Client: The target is a YCII-related domain-containing protein: MRVMVMVKATPSSEAGAMPDGQLLADMGRYNEELVKAGVMLAGEGLHPSSRGVRVRFSGSTRTVTDGPFTETHELVAGFWLWQVRSMEEAIEWVRRCPNPMPEDSEIEIRPVFEAEDFGPEFTPELREQEERLRQTLASRG

The starting binder is a nanobody: QVQLQESGGGLVQAGGSLRLSCAASGNFFSFFDIGWYRQAPGKEREFVAAIDFFGRTYYADSVKGRFTISRDNAKNTVYLQMNSLKPEDTAVYYCASTSGTYWGQGTQVTVSS

Predicted starting complex, target first:
């Protein structure tokens, strides 16, 4: 199963603060273990929400709102995409993660939809189309 | 196995600029936390700059505002742009994983006064 692993924002990350060098070494070791285990698929850090934009959909209306946004612990500072055997495995990996922030922080784990999670509207033809697209994107990597 | 190779070193006058490159071969380079370290003759190796997996950047106080680290995941390459170079920046520069597991062979930077 694939999971999105979201590093939640903190006041420090929203202010653009960075962790120290010991955390950098510890995070490097952790990420190398994820790669060695075949868990790591993707990941990126994000800029503070002050550099972000929301587009609100309301009927035919599209409203643009610039950041910063106020619900800091609901914001994302970075993410991974992992391939794991179960949610329990994902939780165990996250328990081993050094705190990525210089203060108390939170990591959210959410399962990614797989083809079997869709109903009969996701026909064999649509599944084959999605697979060809995924293979095309992977070949550009 | 990740293999790292530095390039872009050389001789430059004080106040000049150089760009170092750290090219990686092997799997999953974009997922590693990469740093630059330097060693001057008769001195211990010191941290210069790093970029973590999330793209966050870190600098030694001695180089803040003069050096910039960046990453190009499509090329499996990390760069160190060195501006306003000083004679005290003269050293062998190493690219390495921040865990200390993988090291390049080093590239010489010499800043003449």

How does it sit on the target?

Consultant: It has no reliable placement in the prediction. The structures and binding changes we discuss all come from computation, not experiment. Numbering is sequential along each chain, rather than following an antibody scheme. Mutations are always in the binder, and each mutant is compared with the best design so far, the parent sequence.

Client: What do Thr57 to Tyr and Tyr58 to Ser do together in CDR2?

Consultant: Predicted affinity increases, and this becomes the parent sequence. A pose emerges with Tyr57 against the target's loop residue Met18, while Ser58 grazes target residues 19 to 21 and Leu24. Aromatic rings suit methionine's flexible, greasy side chain, but this mutant cannot separate the two contributions.

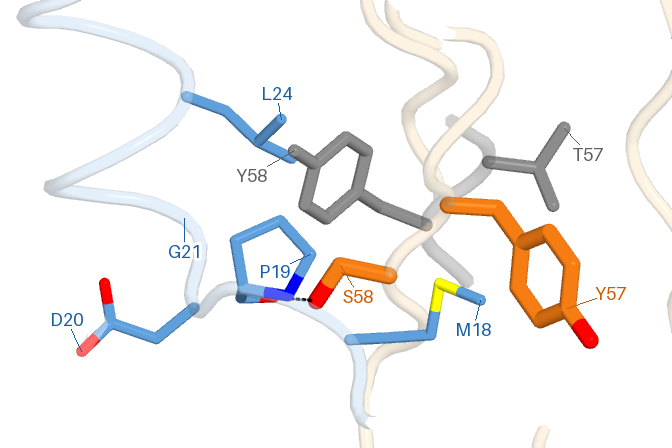
Thr57 to Tyr and Tyr58 to Ser, with old side chains gray, new ones orange, and target Met18, Pro19, Asp20, Gly21 and Leu24 blue. These views use one predicted model apiece and draw its polar contacts as dashes; the discussion ignores those that don't recur across predictions.

Client: And Ser97 to Ala, in CDR3?

Consultant: Predicted affinity decreases sharply. Serine hydrogen-bonds to Glu32 on a target helix. Alanine lacks the hydroxyl, which may be why no reliable pose remains.

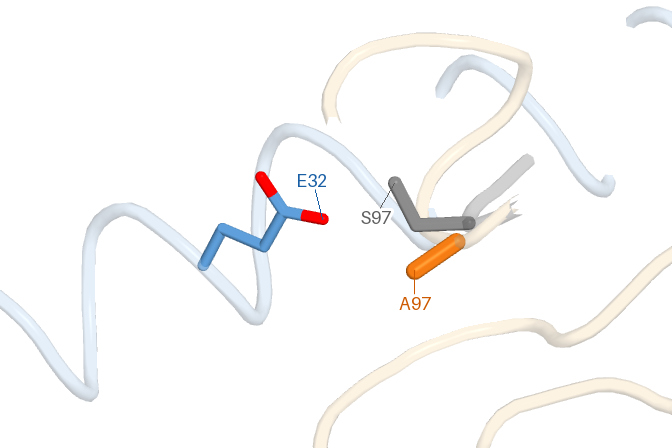
Ser97 to Ala, with target Glu32.

Client: What about Tyr57 to Trp?

Consultant: Predicted affinity is essentially unchanged, so Tyr stays. Both rings rest on target Met18, and the larger one apparently adds nothing.

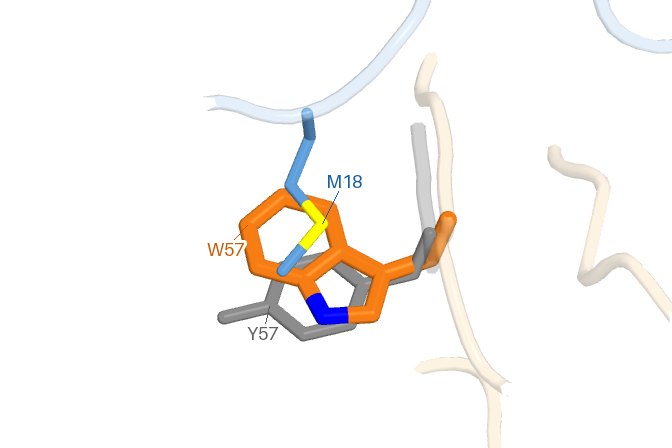
Tyr57 to Trp, with target Met18.

Client: Phe32 to Leu, in CDR1?

Consultant: Predicted affinity holds level, and Phe is kept. Either residue lies against target Glu32, so a ring seems unnecessary. New contacts elsewhere, including a backbone hydrogen bond from binder Phe54 to target Gly45, bring no net gain.

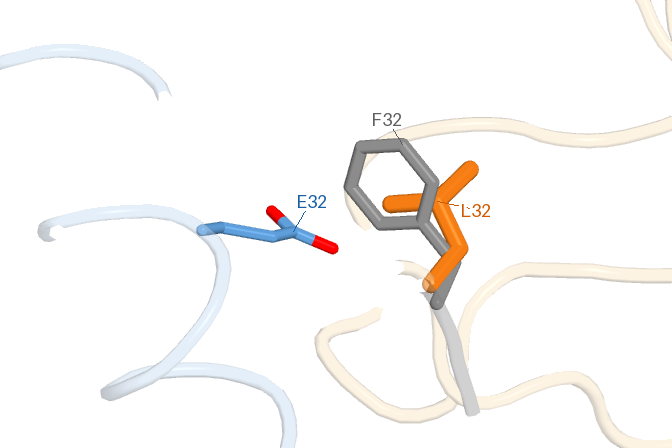
Phe32 to Leu, with target Glu32.

Client: How does Tyr57 to Glu fare?

Consultant: There is a large decrease in predicted affinity, and the pose becomes uncertain. A charged carboxylate is probably a poor substitute for a ring against target Met18.

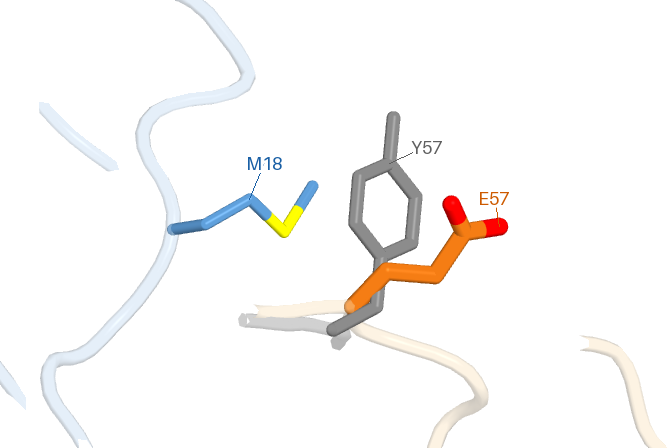
Tyr57 to Glu, with target Met18.

Client: And Phe54 to Ile, in CDR2?

Consultant: Predicted affinity decreases steeply. Phenylalanine lies on the target's strands, touching Val7, Glu44, Gly45, Gly78 and Trp80, whereas the mutant finds no dependable placement. Glycines leave a flat surface, which a ring likely covers better than branched isoleucine.

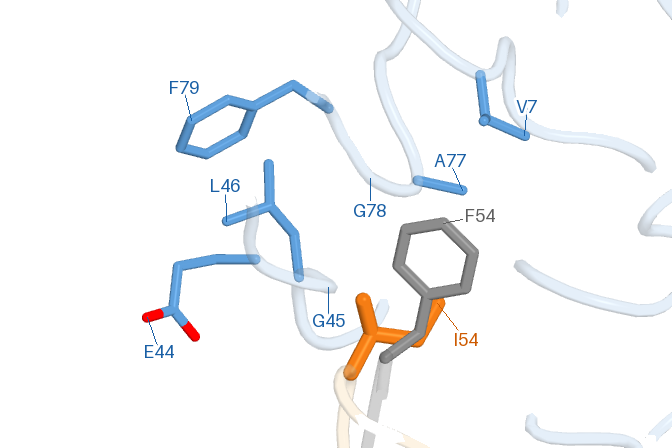
Phe54 to Ile, with target Val7, Glu44, Gly45, Gly78 and Phe79.

Client: What happens with Asp52 to Glu, in the same loop?

Consultant: Predicted affinity stays about the same, so Asp remains. Both acids touch target Leu24. Although neighbouring contacts rearrange, the extra length seems tolerated.

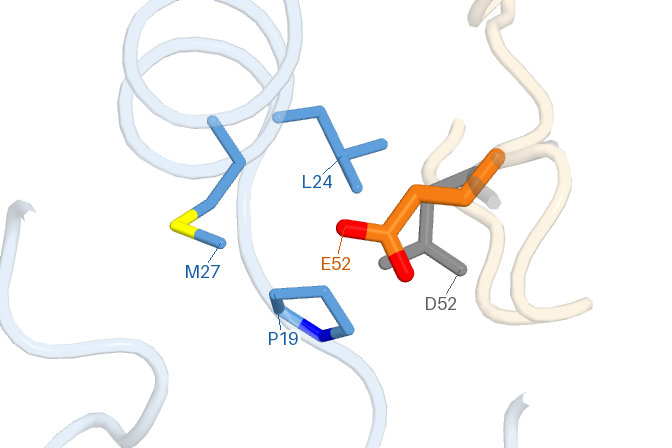
Asp52 to Glu, with target Pro19, Leu24 and Met27.

Client: Ser97 to Arg?

Consultant: Predicted affinity decreases greatly. Arginine might in principle pair with target Glu32, serine's hydrogen-bond partner, but no convincing pose forms. Taken with alanine, this suggests a need for a small polar residue in this parent sequence.

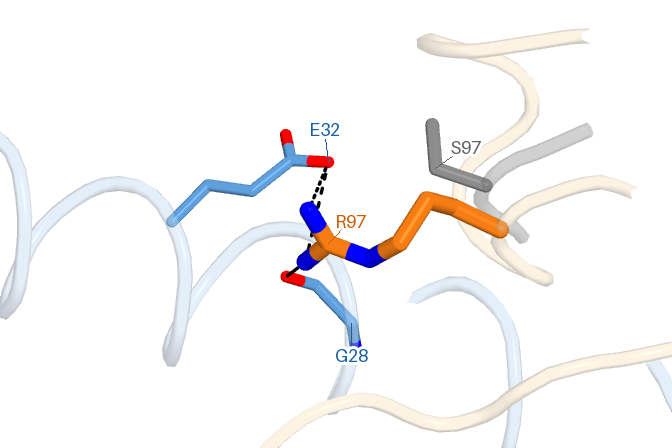
Ser97 to Arg, with target Gly28 and Glu32.

Client: What does Phe53 to Leu do in CDR2?

Consultant: Predicted affinity increases, and Leu53 is carried forward. Phenylalanine touches target Gly43 and Trp80; leucine keeps Gly43 and trades Trp80 for Asn31 and Met40. The smaller hydrophobic side chain may fit better between helix and strand.

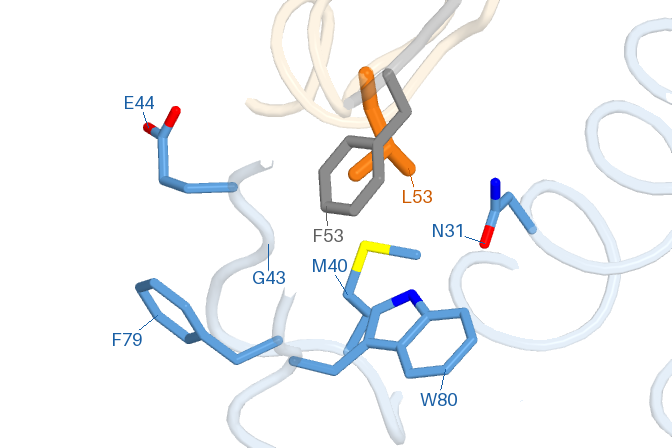
Phe53 to Leu, with target Asn31, Met40, Gly43 and Trp80.

Client: And Asp33 to Gly, in CDR1?

Consultant: Predicted affinity increases, so Gly33 joins the parent sequence. Aspartate touches target Gly28 and hydrogen-bonds to its backbone, while glycine makes no lasting contact. Binder Phe54 gains target Gly43 and binder Thr101 gains packing on target Glu32. Binder Phe31 loses target Ala42, and Ser97 loses its hydrogen bond, so that bond is not always required. The contacts don't clearly explain the gain, though holding a charge against the helix may be costly.

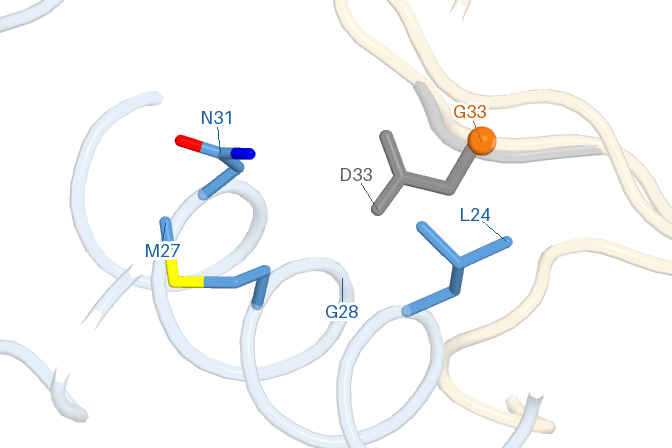
Asp33 to Gly, with target Leu24, Met27, Gly28 and Asn31.

Client: What about Phe31 to Gly, in CDR1, along with Tyr57 to Ser?

Consultant: The pair decreases predicted affinity by a wide margin. Phe31's packing on target Val35 and Met40 gives way to a backbone hydrogen bond with target Asn31, and Ser57 only brushes target Met18 and Pro19. Lost hydrophobic contact is a likely cause, but the blame cannot be divided.

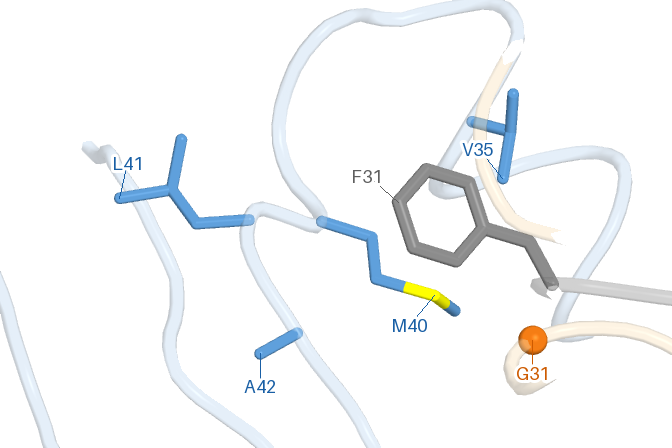
Phe31 to Gly, with target Val35, Met40, Leu41 and Ala42.

Client: Phe31 to Ile with Leu53 to Phe?

Consultant: Predicted affinity decreases heavily. Ile31 keeps target Met40 but swaps Val35 for Gly43, while Phe53 leaves target Asn31, Met40 and Gly43 for Trp80. The reversal at 53 plausibly contributes, given the earlier comparison, so isoleucine's own effect is unknown.

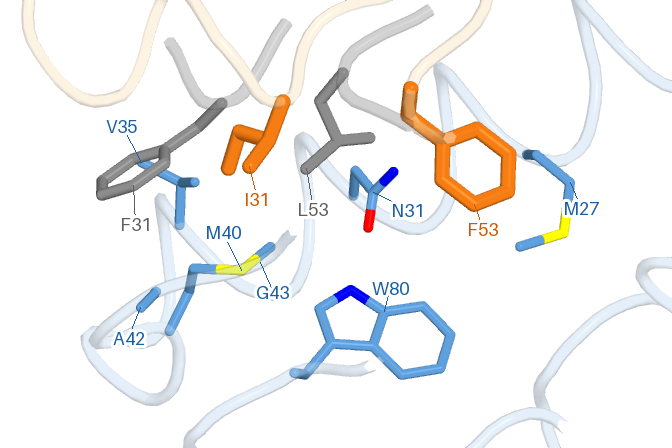
Phe31 to Ile and Leu53 to Phe, with target Asn31, Val35, Met40, Gly43 and Trp80.

Client: How about Asp52 to Leu?

Consultant: A large decrease in predicted affinity follows, with no trustworthy pose. The contacts don't explain it, since leucine might seem a natural partner for target Leu24. As glutamate is tolerated, the carboxylate may matter, perhaps in supporting the loop's shape.

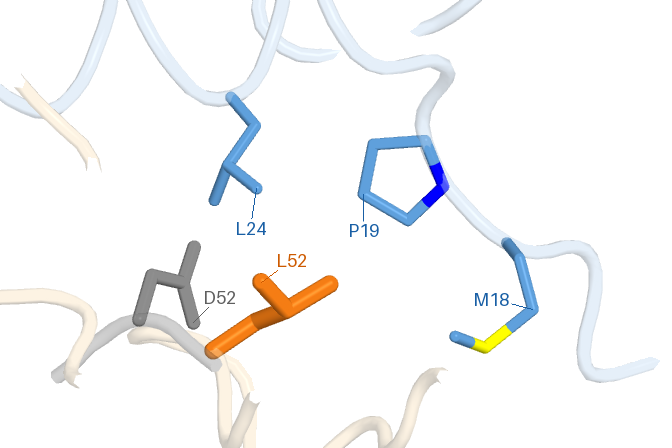
Asp52 to Leu, with target Met18, Pro19 and Leu24.

Client: And Phe31 to Tyr?

Consultant: Predicted affinity hardly moves, and Phe stays. Either ring covers target Val35 and Met40, and the hydroxyl finds no evident partner.

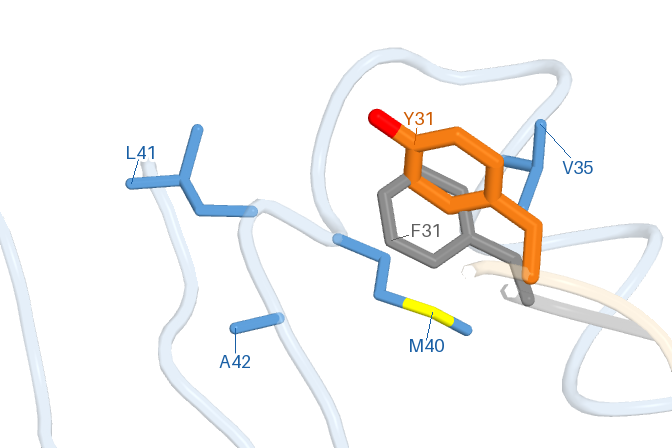
Phe31 to Tyr, with target Val35, Met40, Leu41 and Ala42.

Client: What does Tyr57 to Thr do?

Consultant: Predicted affinity decreases. Threonine only skims target Met18, Pro19 and Leu24, probably being too short to replace the ring on Met18. This reversal isolates Tyr57's value in the current design.

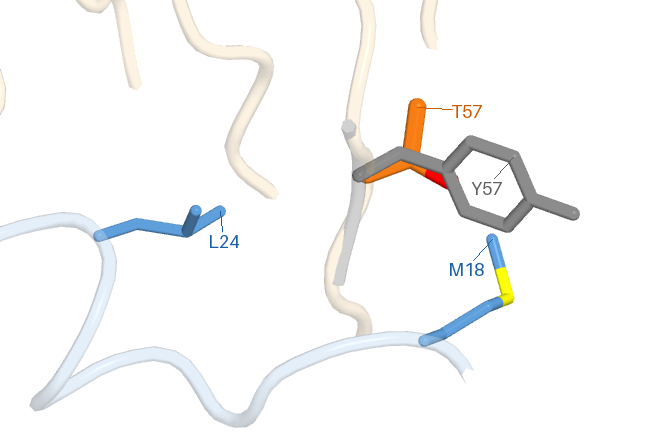
Tyr57 to Thr, with target Met18 and Leu24.

Client: Thr101 to Val, in CDR3?

Consultant: Here predicted affinity decreases. Valine still touches target Glu32 but cannot make threonine's hydrogen bond to it. The two are similar in shape, so the hydroxyl is the likely difference.

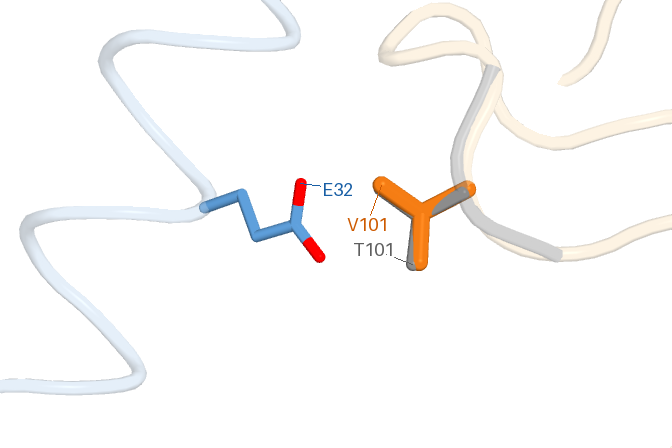
Thr101 to Val, with target Glu32.

Client: And Arg56 to Trp, in CDR2?

Consultant: Predicted affinity increases, making this the parent sequence. Arginine touches target Met18, Pro19 and Leu24 and hydrogen-bonds to the backbone of target Pro100. Tryptophan gives up that bond and Leu24, but lies against target Met18, Pro19, Ala77, Pro100 and Met101. This nonpolar cluster probably suits a broad ring better than a charge. Binder Phe31 also regains target Ala42, and binder Thr98 hydrogen-bonds to target Leu24's backbone.

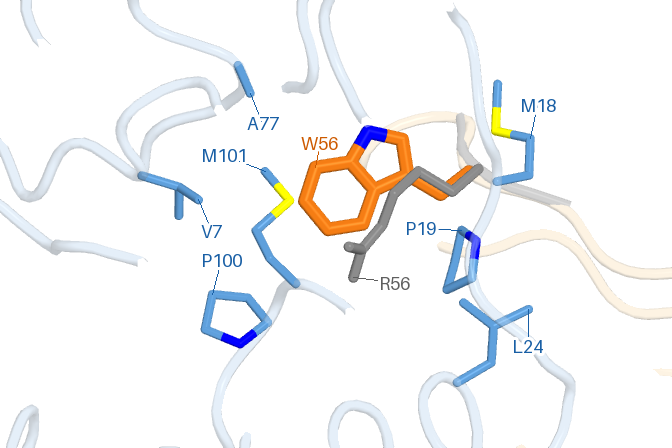
Arg56 to Trp, with target Met18, Pro19, Leu24, Ala77, Pro100 and Met101.

Client: What about Ser58 to Val?

Consultant: Predicted affinity decreases. Serine hydrogen-bonds to the backbone of target Pro19 and Gly21, while valine merely touches target Asp20, Gly21 and Leu24. Binder Trp56 also loses target Ala77, and framework Phe47 loses target Gly21. The target's backbone here seems to want a polar partner.

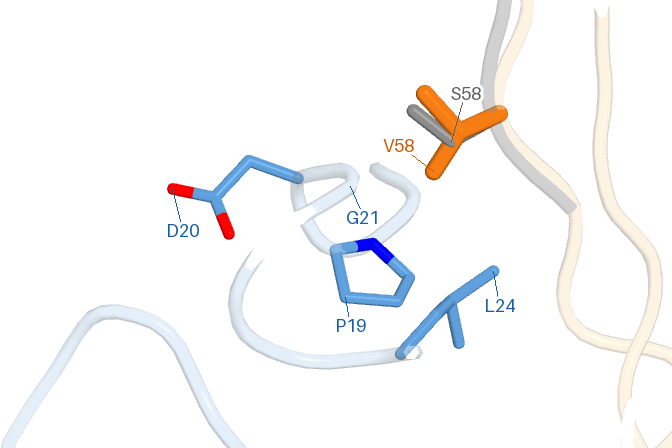
Ser58 to Val, with target Pro19, Asp20, Gly21 and Leu24.

Client: Which design is best overall?

Consultant: The one carrying Gly33, Leu53, Trp56, Tyr57 and Ser58: QVQLQESGGGLVQAGGSLRLSCAASGNFFSFFGIGWYRQAPGKEREFVAAIDLFGWYSYADSVKGRFTISRDNAKNTVYLQMNSLKPEDTAVYYCASTSGTYWGQGTQVTVSS

Its predicted affinity is far above that of the start, and its modelled interface is confident.

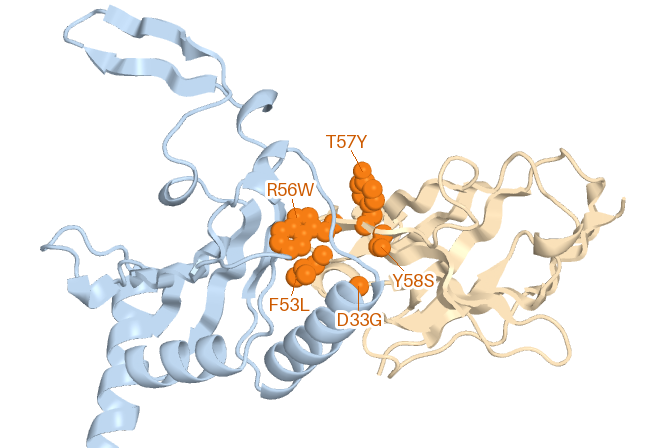
The final complex, with the target pale blue, the binder pale orange, and side chains that differ from the start as orange spheres.

Client: So what does this target want from a binder?

Consultant: The predictions favor an interface led by CDR2, with rings on nonpolar patches. Binder Phe54 covers the target's strands around Gly45 and Trp80, Trp56 meets the target's methionines and prolines, and Tyr or Trp at 57 rests on target Met18. Beside them, Leu is preferred to Phe at 53. In CDR1, Phe or Tyr at 31 covers target Val35 and Met40, and Gly does better than Asp at 33.

They also favor small hydroxyl side chains: binder Ser58 for the target's loop backbone, and Thr101 for target Glu32, which binder Ser99 also hydrogen-bonds, though 99 is never varied. Keep an acid at 52, and Ser at 97, although that position is tested only before Gly33 arrives. The predictions argue against Leu at 52, Ile at 54, Glu or Thr at 57, Ala or Arg at 97, and Val in place of the hydroxyl-bearing residues at 58 and 101.